Designing a nanobody against a probable Fe(2+)-trafficking protein

This site poses a mixed chemical problem: its helices and loops set greasy side chains among amides, hydroxyls and charges, so a binder must cover the former without stranding the latter. The target is a probable Fe(2+)-trafficking protein from Gammaproteobacteria, and the binder is a nanobody. All structures and binding effects here are model predictions, and experiments might show otherwise.

Target sequence: MSKIFCKKYQTELDALNIAPVPGEKGQYIKDNYSAKAWSDWLDLQTMLINENQLDLSNKENRKWLNDQMEKYLNNSDYQKPSGYIPQ

Starting nanobody: QVQLVETGGGLVQAGGSLRLSCAASGNISSLFVMGWYRQAPGKQRELVAAILNNGSTNYADSVQGRFTISRDNAKNAVYLQMNSLTPEDTAVYFCNALRFTFVVDDDADLYWGQGTQVTVSS

Here is the predicted structure of the unmutated complex.
């Protein structure tokens, strides 16, 4: 099991086995963030989609969601759903 | 490429039930989200229900508790069970799918079916 220094949690954690999304973005995430950071993002993403009833056929909603991901990974100010407990 | 085909629409009396099916030409487990939208005459298309690849679901307020979205990976299909129908549910219902949320080209991974008519008589 390979390890990586995770930029989100600032510690060595298990690496992602494969890039989680296609393209340069996916490779950047794989190179800089742990499997835990990505899994925690997926949980937050589900809560954001459900709490806001996001219509993902709408390009602007997808852009907003991507912006939340960037803020989350960089530990910036992102929207926190009701009941969300940051790890 | 993914093609989506809806079936199960028709005429039903108020208070009745109907089950819509959406068959996909590809493996639905690779799609991030699938959902049902509807468009009534003279209105904009609206999200009715969505199911994410992790199984989580969400619903429009107007259908919460009456409609249930589900998927069957063995049949490569997504369903919408519609109970307690009212004339306000009359619309063309569309199946929709999105492969990735991060895609820069918005249309490359967004798929629509042709729609199926649901008519609820009073």
């Amino acid at each position: 099991m390979s390890k990586i220094f995770c930029k989100k949690y600032q510690t060595e954690l298990d690496a992602l086995n494969i890039a989680p999304v296609p393209g340069e973005k996916g490779q950047y995430i794989k190179d800089n963030y742990s499997a835990k950071a990505w899994s925690d993002w997926l949980d937050l993403q589900t809560m954001l989609i459900n709490e806001n009833q996001l219509d993902l056929s709408n390009k602007e909603n997808r852009k907003w969601l991507n912006d939340q991901m960037e803020k989350y990974l960089n530990n910036s100010d992102y929207q926190k759903p009701s009941g969300y407990i940051p790890q | 490429q993914v093609q989506l085909v809806e079936t199960g629409g028709g005429l039903v009396q108020a208070g009745g039930s109907l089950r819509l099916s959406c068959a996909a030409s590809g493996n639905i487990s690779s799609l991030f989200v699938m959902g049902w939208y509807r468009q009534a005459p003279g209105k904009q298309r609206e999200l009715v229900a969505a199911i994410l690849n992790n199984g989580s679901t969400n619903y429009a307020d107007s259908v919460q508790g009456r409609f249930t979205i589900s998927r069957d990976n063995a049949k490569n299909a997504v369903y919408l069970q519609m109970n307690s129908l009212t004339p306000e549910d009359t619309a063309v219902y569309f199946c929709n799918a999105l492969r990735f949320t991060f895609v820069v080209d918005d249309d490359a991974d967004l798929y629509w079916g042709q729609g199926t008519q649901v008519t609820v008589s009073s």

Numbering runs sequentially along each chain, without an antibody scheme. At the start, the nanobody's CDR2 loop faces the target helix bearing Thr46 and Asn50, its framework meets the target loop at Asp55 and Ser57, and CDR3 reaches from target Pro22 to Arg62. Every edit is in the nanobody, and each mutant is compared with the baseline, the best design so far.

1. Is predicted binding impaired by p.Leu52Tyr and p.Tyr59His in CDR2? Yes, it is impaired. Tyr52 covers target Thr46 and Ile49 as leucine does, but His59 loses the backbone hydrogen bond to target Gln53. Hydrogen bonds from binder Tyr37, Asn54 and Ser56 to target Ser57, Thr46 and Asn50, respectively, also go. The bulkier ring may displace its neighbours, though the edits are not separated.

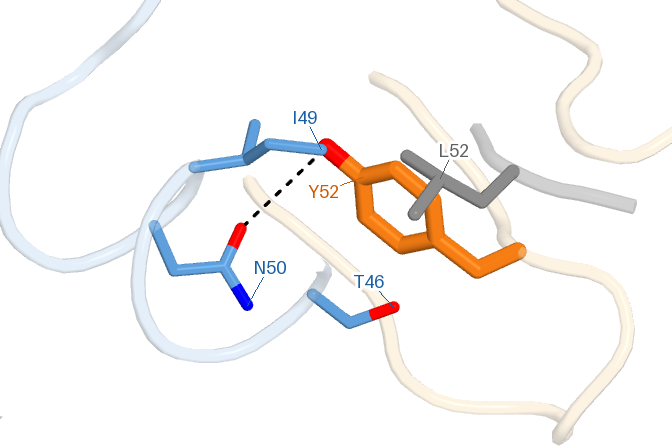
The p.Leu52Tyr edit beside target Thr46, Ile49 and Asn50, with the old side chain gray, the new one orange and target residues blue. The close-ups each come from a single predicted structure, whose polar contacts are dashed; the text counts only contacts that most of the models share.

2. Is the mutant with p.Asn58Ser in CDR2 and p.Leu110Tyr in CDR3 predicted to bind more tightly than the baseline? No, far less tightly. In the baseline, Asn58 hydrogen-bonds to target Asn50 and Leu110 rests against target Ser57. The mutant cannot be placed reliably, so contacts cannot tell which edit is responsible.

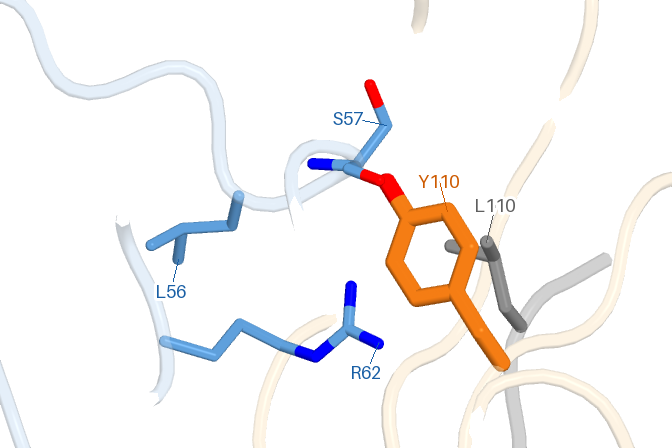
The p.Leu110Tyr edit with target Leu56, Ser57 and Arg62.

3. Do p.Phe32Leu in CDR1 and p.Leu110Ala give the target a stronger predicted partner? No, a much weaker one. Phe32 ordinarily covers target Gln45, Ile49 and Leu56, while Leu110 meets target Ser57. Both edits remove nonpolar bulk, which might leave gaps, but the mutant has no dependable bound structure to show this.

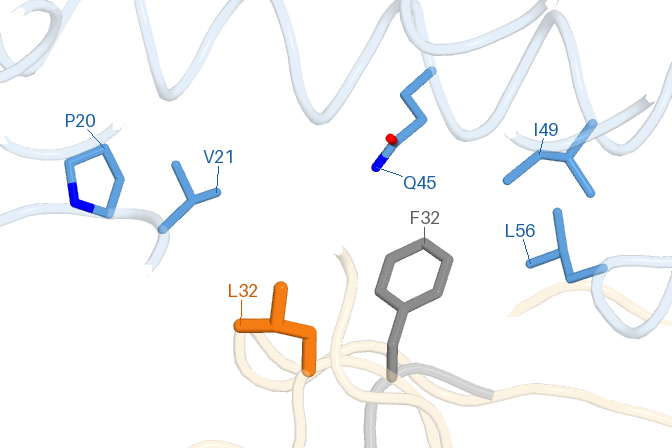
The p.Phe32Leu edit with target Pro20, Val21, Gln45, Ile49 and Leu56.

4. Does p.Asp106Gly in CDR3 impair modelled binding? No, it is essentially preserved. Asp106 makes a salt bridge to target Lys59 and a backbone hydrogen bond to target Arg62, whereas glycine only grazes Arg62. Binder Phe102 also shifts from target Trp38 to Lys25. The salt bridge seems dispensable, perhaps because water competes for both charges. The baseline stays.

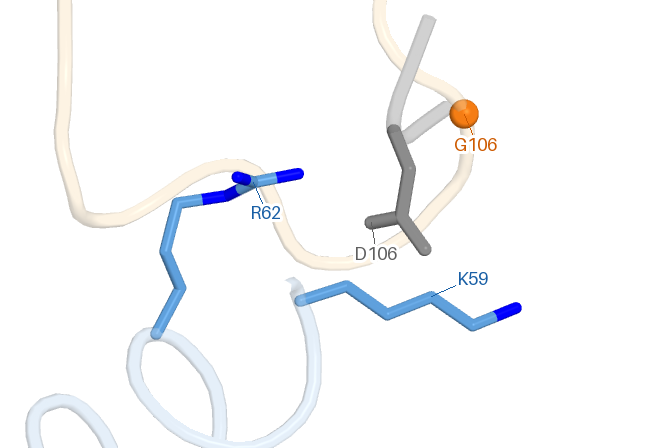
The p.Asp106Gly edit with target Lys59 and Arg62.

5. With p.Ser56Val in CDR2 and p.Thr101Gly in CDR3, is the nanobody expected to bind more tightly? No, less tightly. Val56 lies against target Thr46 and Asn50 but lacks serine's hydrogen bond to Asn50. Gly101 trades contact with target Leu65 for a backbone hydrogen bond to Gln45. Binder Asn58 and Tyr59 lose their hydrogen bonds to target Asn50 and Gln53, so disturbed CDR2 pairing is one plausible cause.

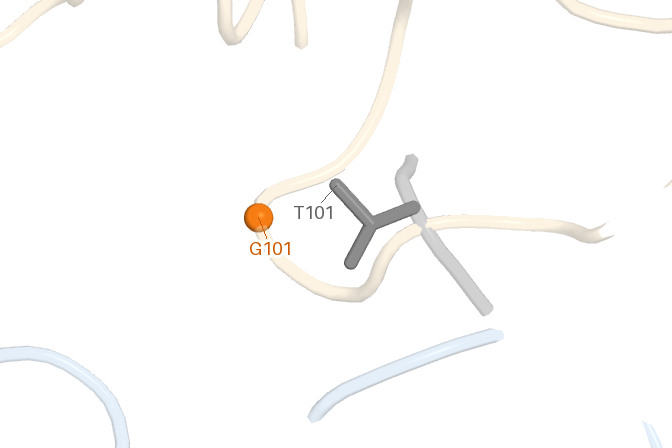
The p.Thr101Gly edit, with the old binder laid onto the new pose and no target residue near enough to draw.

6. Would p.Asn54Ser in CDR2 with p.Asp106Glu make a stronger partner in the model? No, a weaker one. Asn54 hydrogen-bonds to target Thr46, which the shorter serine scarcely reaches. Glu106 keeps its charge but loses aspartate's contacts with target Lys59 and Arg62. Since glycine is tolerated at 106, suspicion falls on Ser54, without proof.

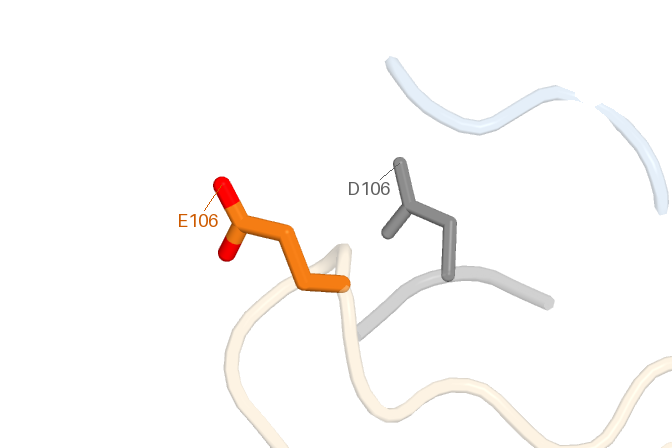
The p.Asp106Glu edit, with the old binder overlaid on the new pose and no target residue close enough to show.

7. Is computed binding impaired by p.Asn58Leu together with p.Phe100Tyr in CDR3? Not at all; it is enhanced. Leu58 gives up the hydrogen bond to target Asn50 and settles against Gln53, whose methylene groups may suit a nonpolar neighbour. Tyr100 meets target Pro22 as phenylalanine does, while binder Phe102 leaves target Trp38. Neither edit can take sole credit, and both enter the baseline.

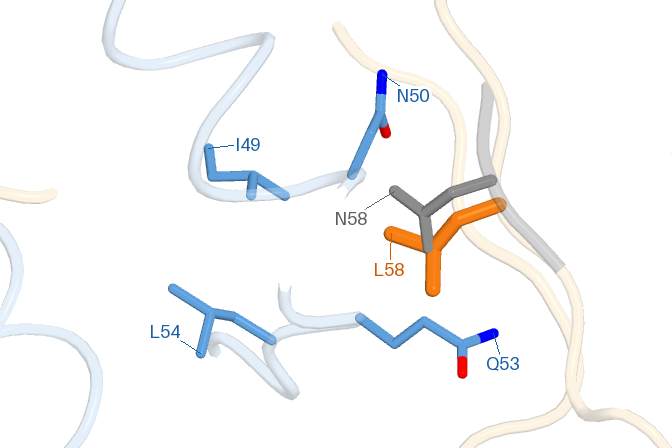
The p.Asn58Leu edit with target Ile49, Asn50, Gln53 and Leu54.

8. Is the p.Thr101Pro mutant predicted to bind more tightly than this baseline? No, about as tightly. Thr101 now hydrogen-bonds to target Gln45 and touches Leu65, whereas proline only brushes Gln45 and Arg62. Binder Phe32 and Phe102 gain contact with target Gln45 and Trp38, respectively, possibly compensating. The edit is not kept here.

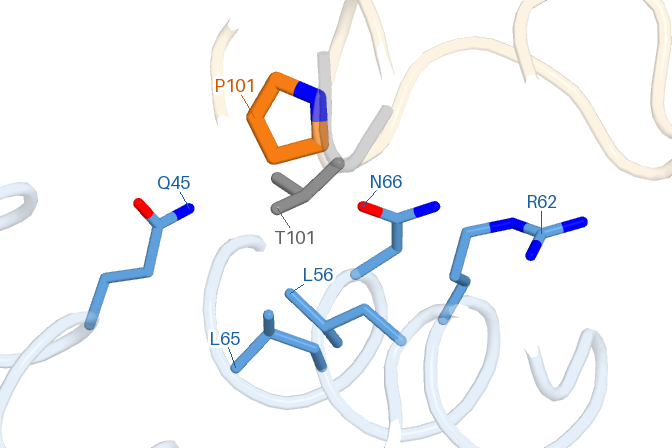
The p.Thr101Pro edit with target Gln45, Leu56, Arg62, Leu65 and Asn66.

9. Does p.Tyr100Asn offer the target a stronger predicted partner? No, an equivalent one. Asparagine largely gives up the ring's contact with target Pro22, while binder Phe32 gains target Gln45 and binder Val104 gains target Arg62 and Lys63. A ring at 100 thus seems optional, hinting that Leu58 matters more in mutant 7. Tyr100 stays.

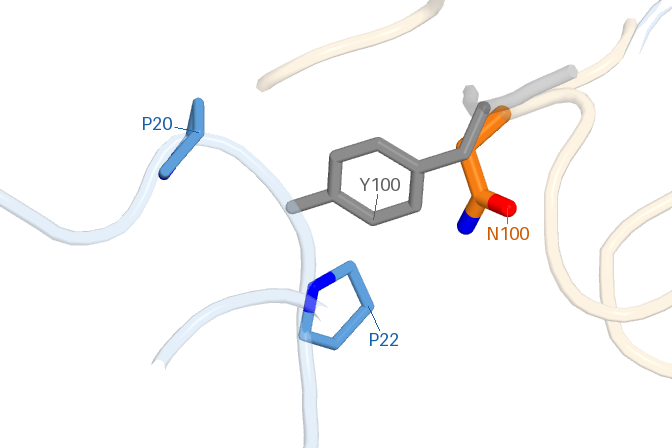
The p.Tyr100Asn edit with target Pro20 and Pro22.

10. Is modelled binding impaired by p.Leu98His in CDR3? Yes, severely. Leu98 nestles against target Leu56 and Arg62, and with histidine no trustworthy binding arrangement emerges. A polar, rigid ring probably fits poorly between a leucine and the hydrocarbon stem of an arginine.

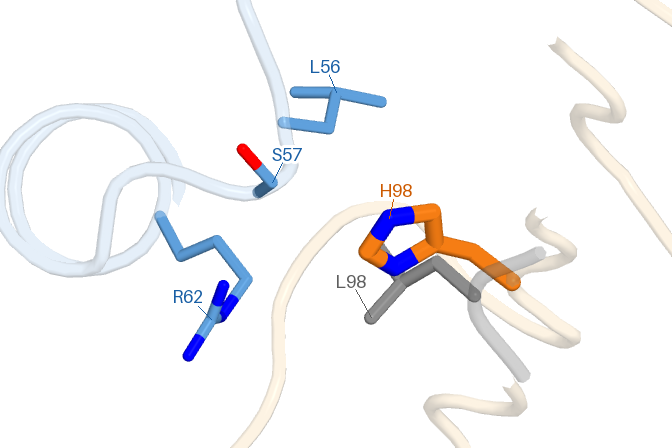
The p.Leu98His edit with target Leu56, Ser57 and Arg62.

11. Is p.Asp106Glu, on its own, expected to tighten binding? No, the mutant binds about as tightly in the model. In this baseline Asp106 only skims target Lys59, and glutamate finds no lasting partner, so little is at stake. This again points to Ser54 in mutant 6, although the baselines differ. Asp106 stays.

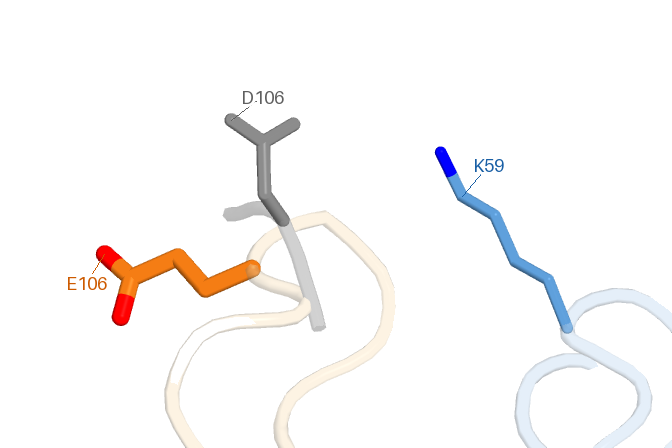
The p.Asp106Glu edit with target Lys59.

12. Do p.Ser56Tyr and p.Leu110Ile produce a stronger predicted partner? No, a far weaker one. Tyr56 still hydrogen-bonds to target Asn50 and also covers Thr46, but binder Tyr59 loses its backbone bond to target Gln53. Ile110 meets target Arg62 in place of Ser57. Crowding at 56 or the altered branching at 110 could be responsible.

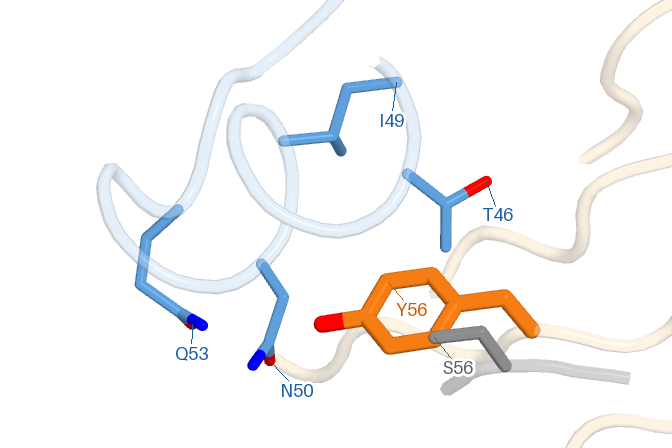
The p.Ser56Tyr edit with target Thr46, Ile49, Asn50 and Gln53.

13. Do p.Leu52Ile and p.Ser56His impair computed binding? Yes, they do. Residue 52 shifts from target Thr46 to Ile49, and His56 leans on Thr46 without serine's hydrogen bond to Asn50. As with valine and tyrosine at 56, binder Tyr59 loses its bond to target Gln53. Space there may be tight, though each of these replacements comes with a second edit.

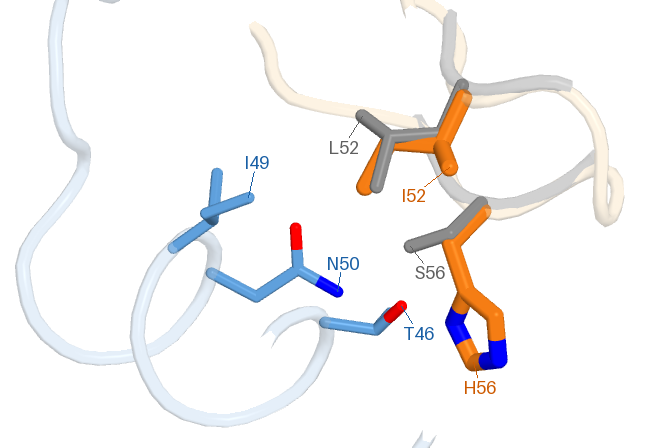
The p.Leu52Ile and p.Ser56His edits with target Thr46, Ile49 and Asn50.

14. Is the mutant with p.Leu52Tyr and the CDR3 edit p.Asp107Asn predicted to bind more tightly? No, far less tightly. Tyr52 adds target Ile49 to its Thr46 contact, but binder Tyr37, Asn54 and Ser56 lose the same hydrogen bonds as in mutant 1, implicating the shared tyrosine. Neutral Asn107 also forfeits aspartate's salt bridge to target Arg62, which may deepen the loss.

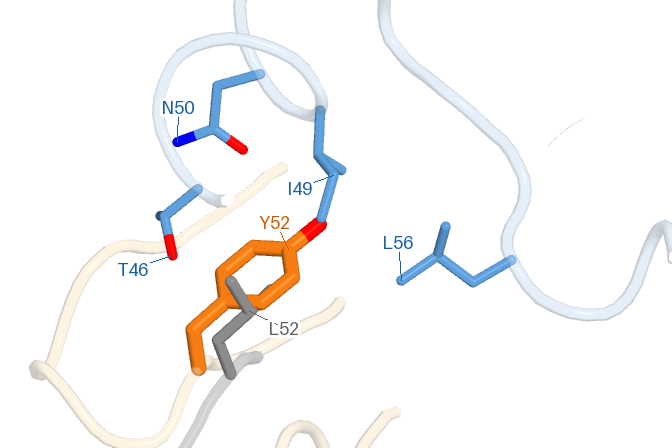
The p.Leu52Tyr edit with target Thr46, Ile49, Asn50 and Leu56.

15. Do p.Phe102Glu and p.Asp109Tyr in CDR3 give the target a stronger partner in the model? Yes, a stronger one. Glu102 keeps phenylalanine's contacts with target Val21 and Met69, adds Trp38, and hydrogen-bonds through its backbone to Lys25. Asp109 has no stable partner, whereas Tyr109 rests on target Pro22, as does binder Val103 now. Aromatic rings suit proline's surface, but the credit cannot be divided. Both edits join the baseline.

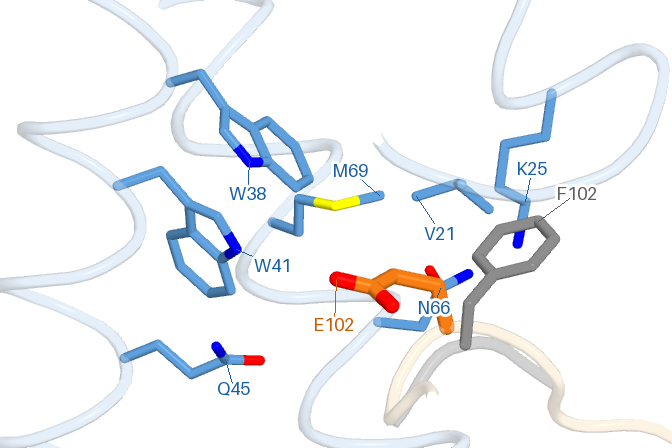
The p.Phe102Glu edit with target Val21, Lys25, Trp38, Trp41 and Met69.

16. Is predicted binding impaired by p.Thr57His in CDR2? No, it is preserved. Threonine and histidine both make only glancing contact with target Asn50, so this position probably lies too near the edge to matter much. The baseline keeps threonine.

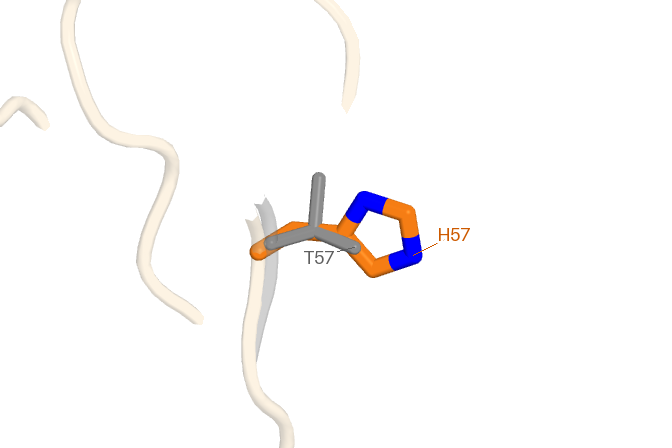
The p.Thr57His edit, with no target residue near enough to draw.

17. On the present baseline, is the p.Thr101Pro mutant expected to bind more tightly? Yes, more tightly. Proline surrenders threonine's hydrogen bond to target Gln45 and its contact with Leu65, and only brushes Gln45, Leu56 and Arg62. Contacts do not explain the gain. Proline may stiffen a loop shape favored once Glu102 and Tyr109 are present, which would fit its neutral effect in mutant 8. It is carried forward.

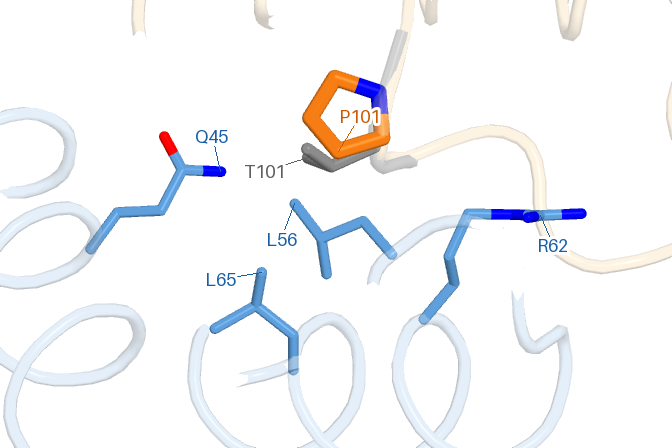
The p.Thr101Pro edit with target Gln45, Leu56, Arg62 and Leu65.

18. Does p.Leu110Gly make a stronger predicted partner? No, a much weaker one. Glycine loses leucine's contact with target Ser57, binder Phe32 leaves target Gln45 and Leu56, and binder Tyr37 bonds to the backbone of target Ser57 instead of its side chain. Because tyrosine, alanine and isoleucine at 110 also appear in much weaker mutants, leucine's particular shape probably supports this region.

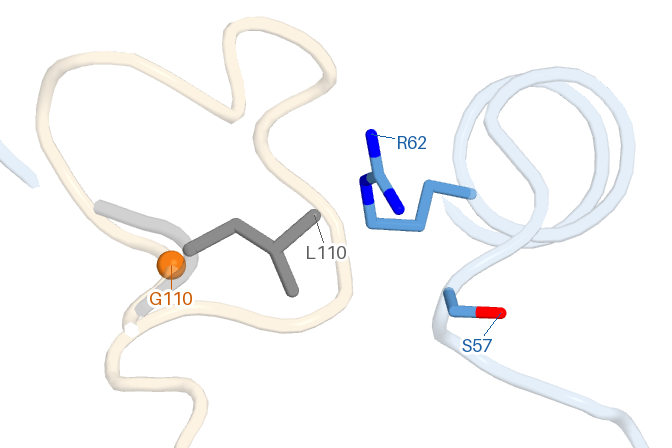
The p.Leu110Gly edit with target Ser57 and Arg62.

19. Is modelled binding impaired by p.Tyr109Arg? Yes, greatly. Arginine fails to replace the ring against target Pro22, and binder Val103, Val104 and Asp106 all lose contacts with target Arg62. Tyr109 probably helps hold CDR3 in place, and the added positive charge may also be unwelcome on a loop that engages an arginine. Tyrosine stays.

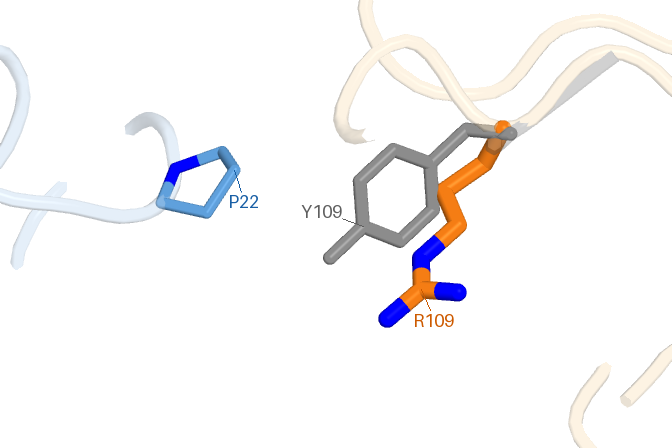
The p.Tyr109Arg edit with target Pro22.

The best design overall is mutant 17, carrying p.Asn58Leu, p.Phe100Tyr, p.Thr101Pro, p.Phe102Glu and p.Asp109Tyr. It is predicted to bind far better than the starting nanobody, and its interface is modelled with confidence.

Final nanobody: QVQLVETGGGLVQAGGSLRLSCAASGNISSLFVMGWYRQAPGKQRELVAAILNNGSTLYADSVQGRFTISRDNAKNAVYLQMNSLTPEDTAVYFCNALRYPEVVDDDAYLYWGQGTQVTVSS

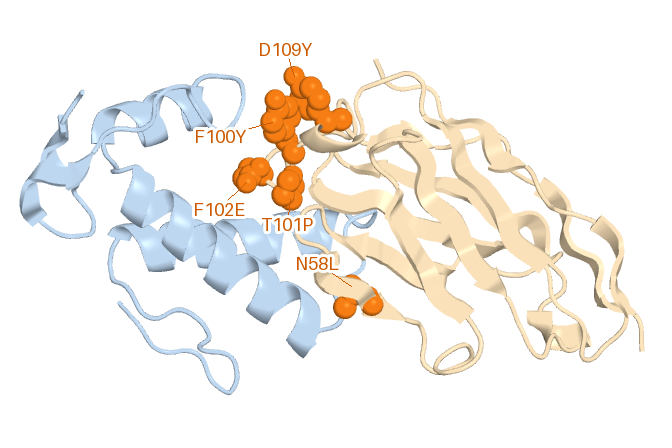
The whole final complex, with the target pale blue, the binder pale orange and side chains that differ from the start as orange spheres.

What, then, does this target want? The predictions favor close nonpolar cover around target Leu56 and Ser57, and an aromatic ring against target Pro22. Single edits support binder Leu98, Leu110 and Tyr109 in these roles, and Pro101 in the final loop. Paired edits give weaker support for binder Phe32 over target Ile49, Leu58 against Gln53, Glu102 near Trp38 and Lys25, and Asp107 opposite Arg62. In CDR2 they suggest keeping a modestly sized Leu52, with Asn54 and a small Ser56 hydrogen-bonding to target Thr46 and Asn50.

Binder positions 57, 100 and 106 tolerate the replacements tried. The predictions argue against histidine at 98, arginine at 109, replacing Leu110 and, less firmly, extra bulk at 52 or 56, where added contact comes with lost hydrogen bonds nearby.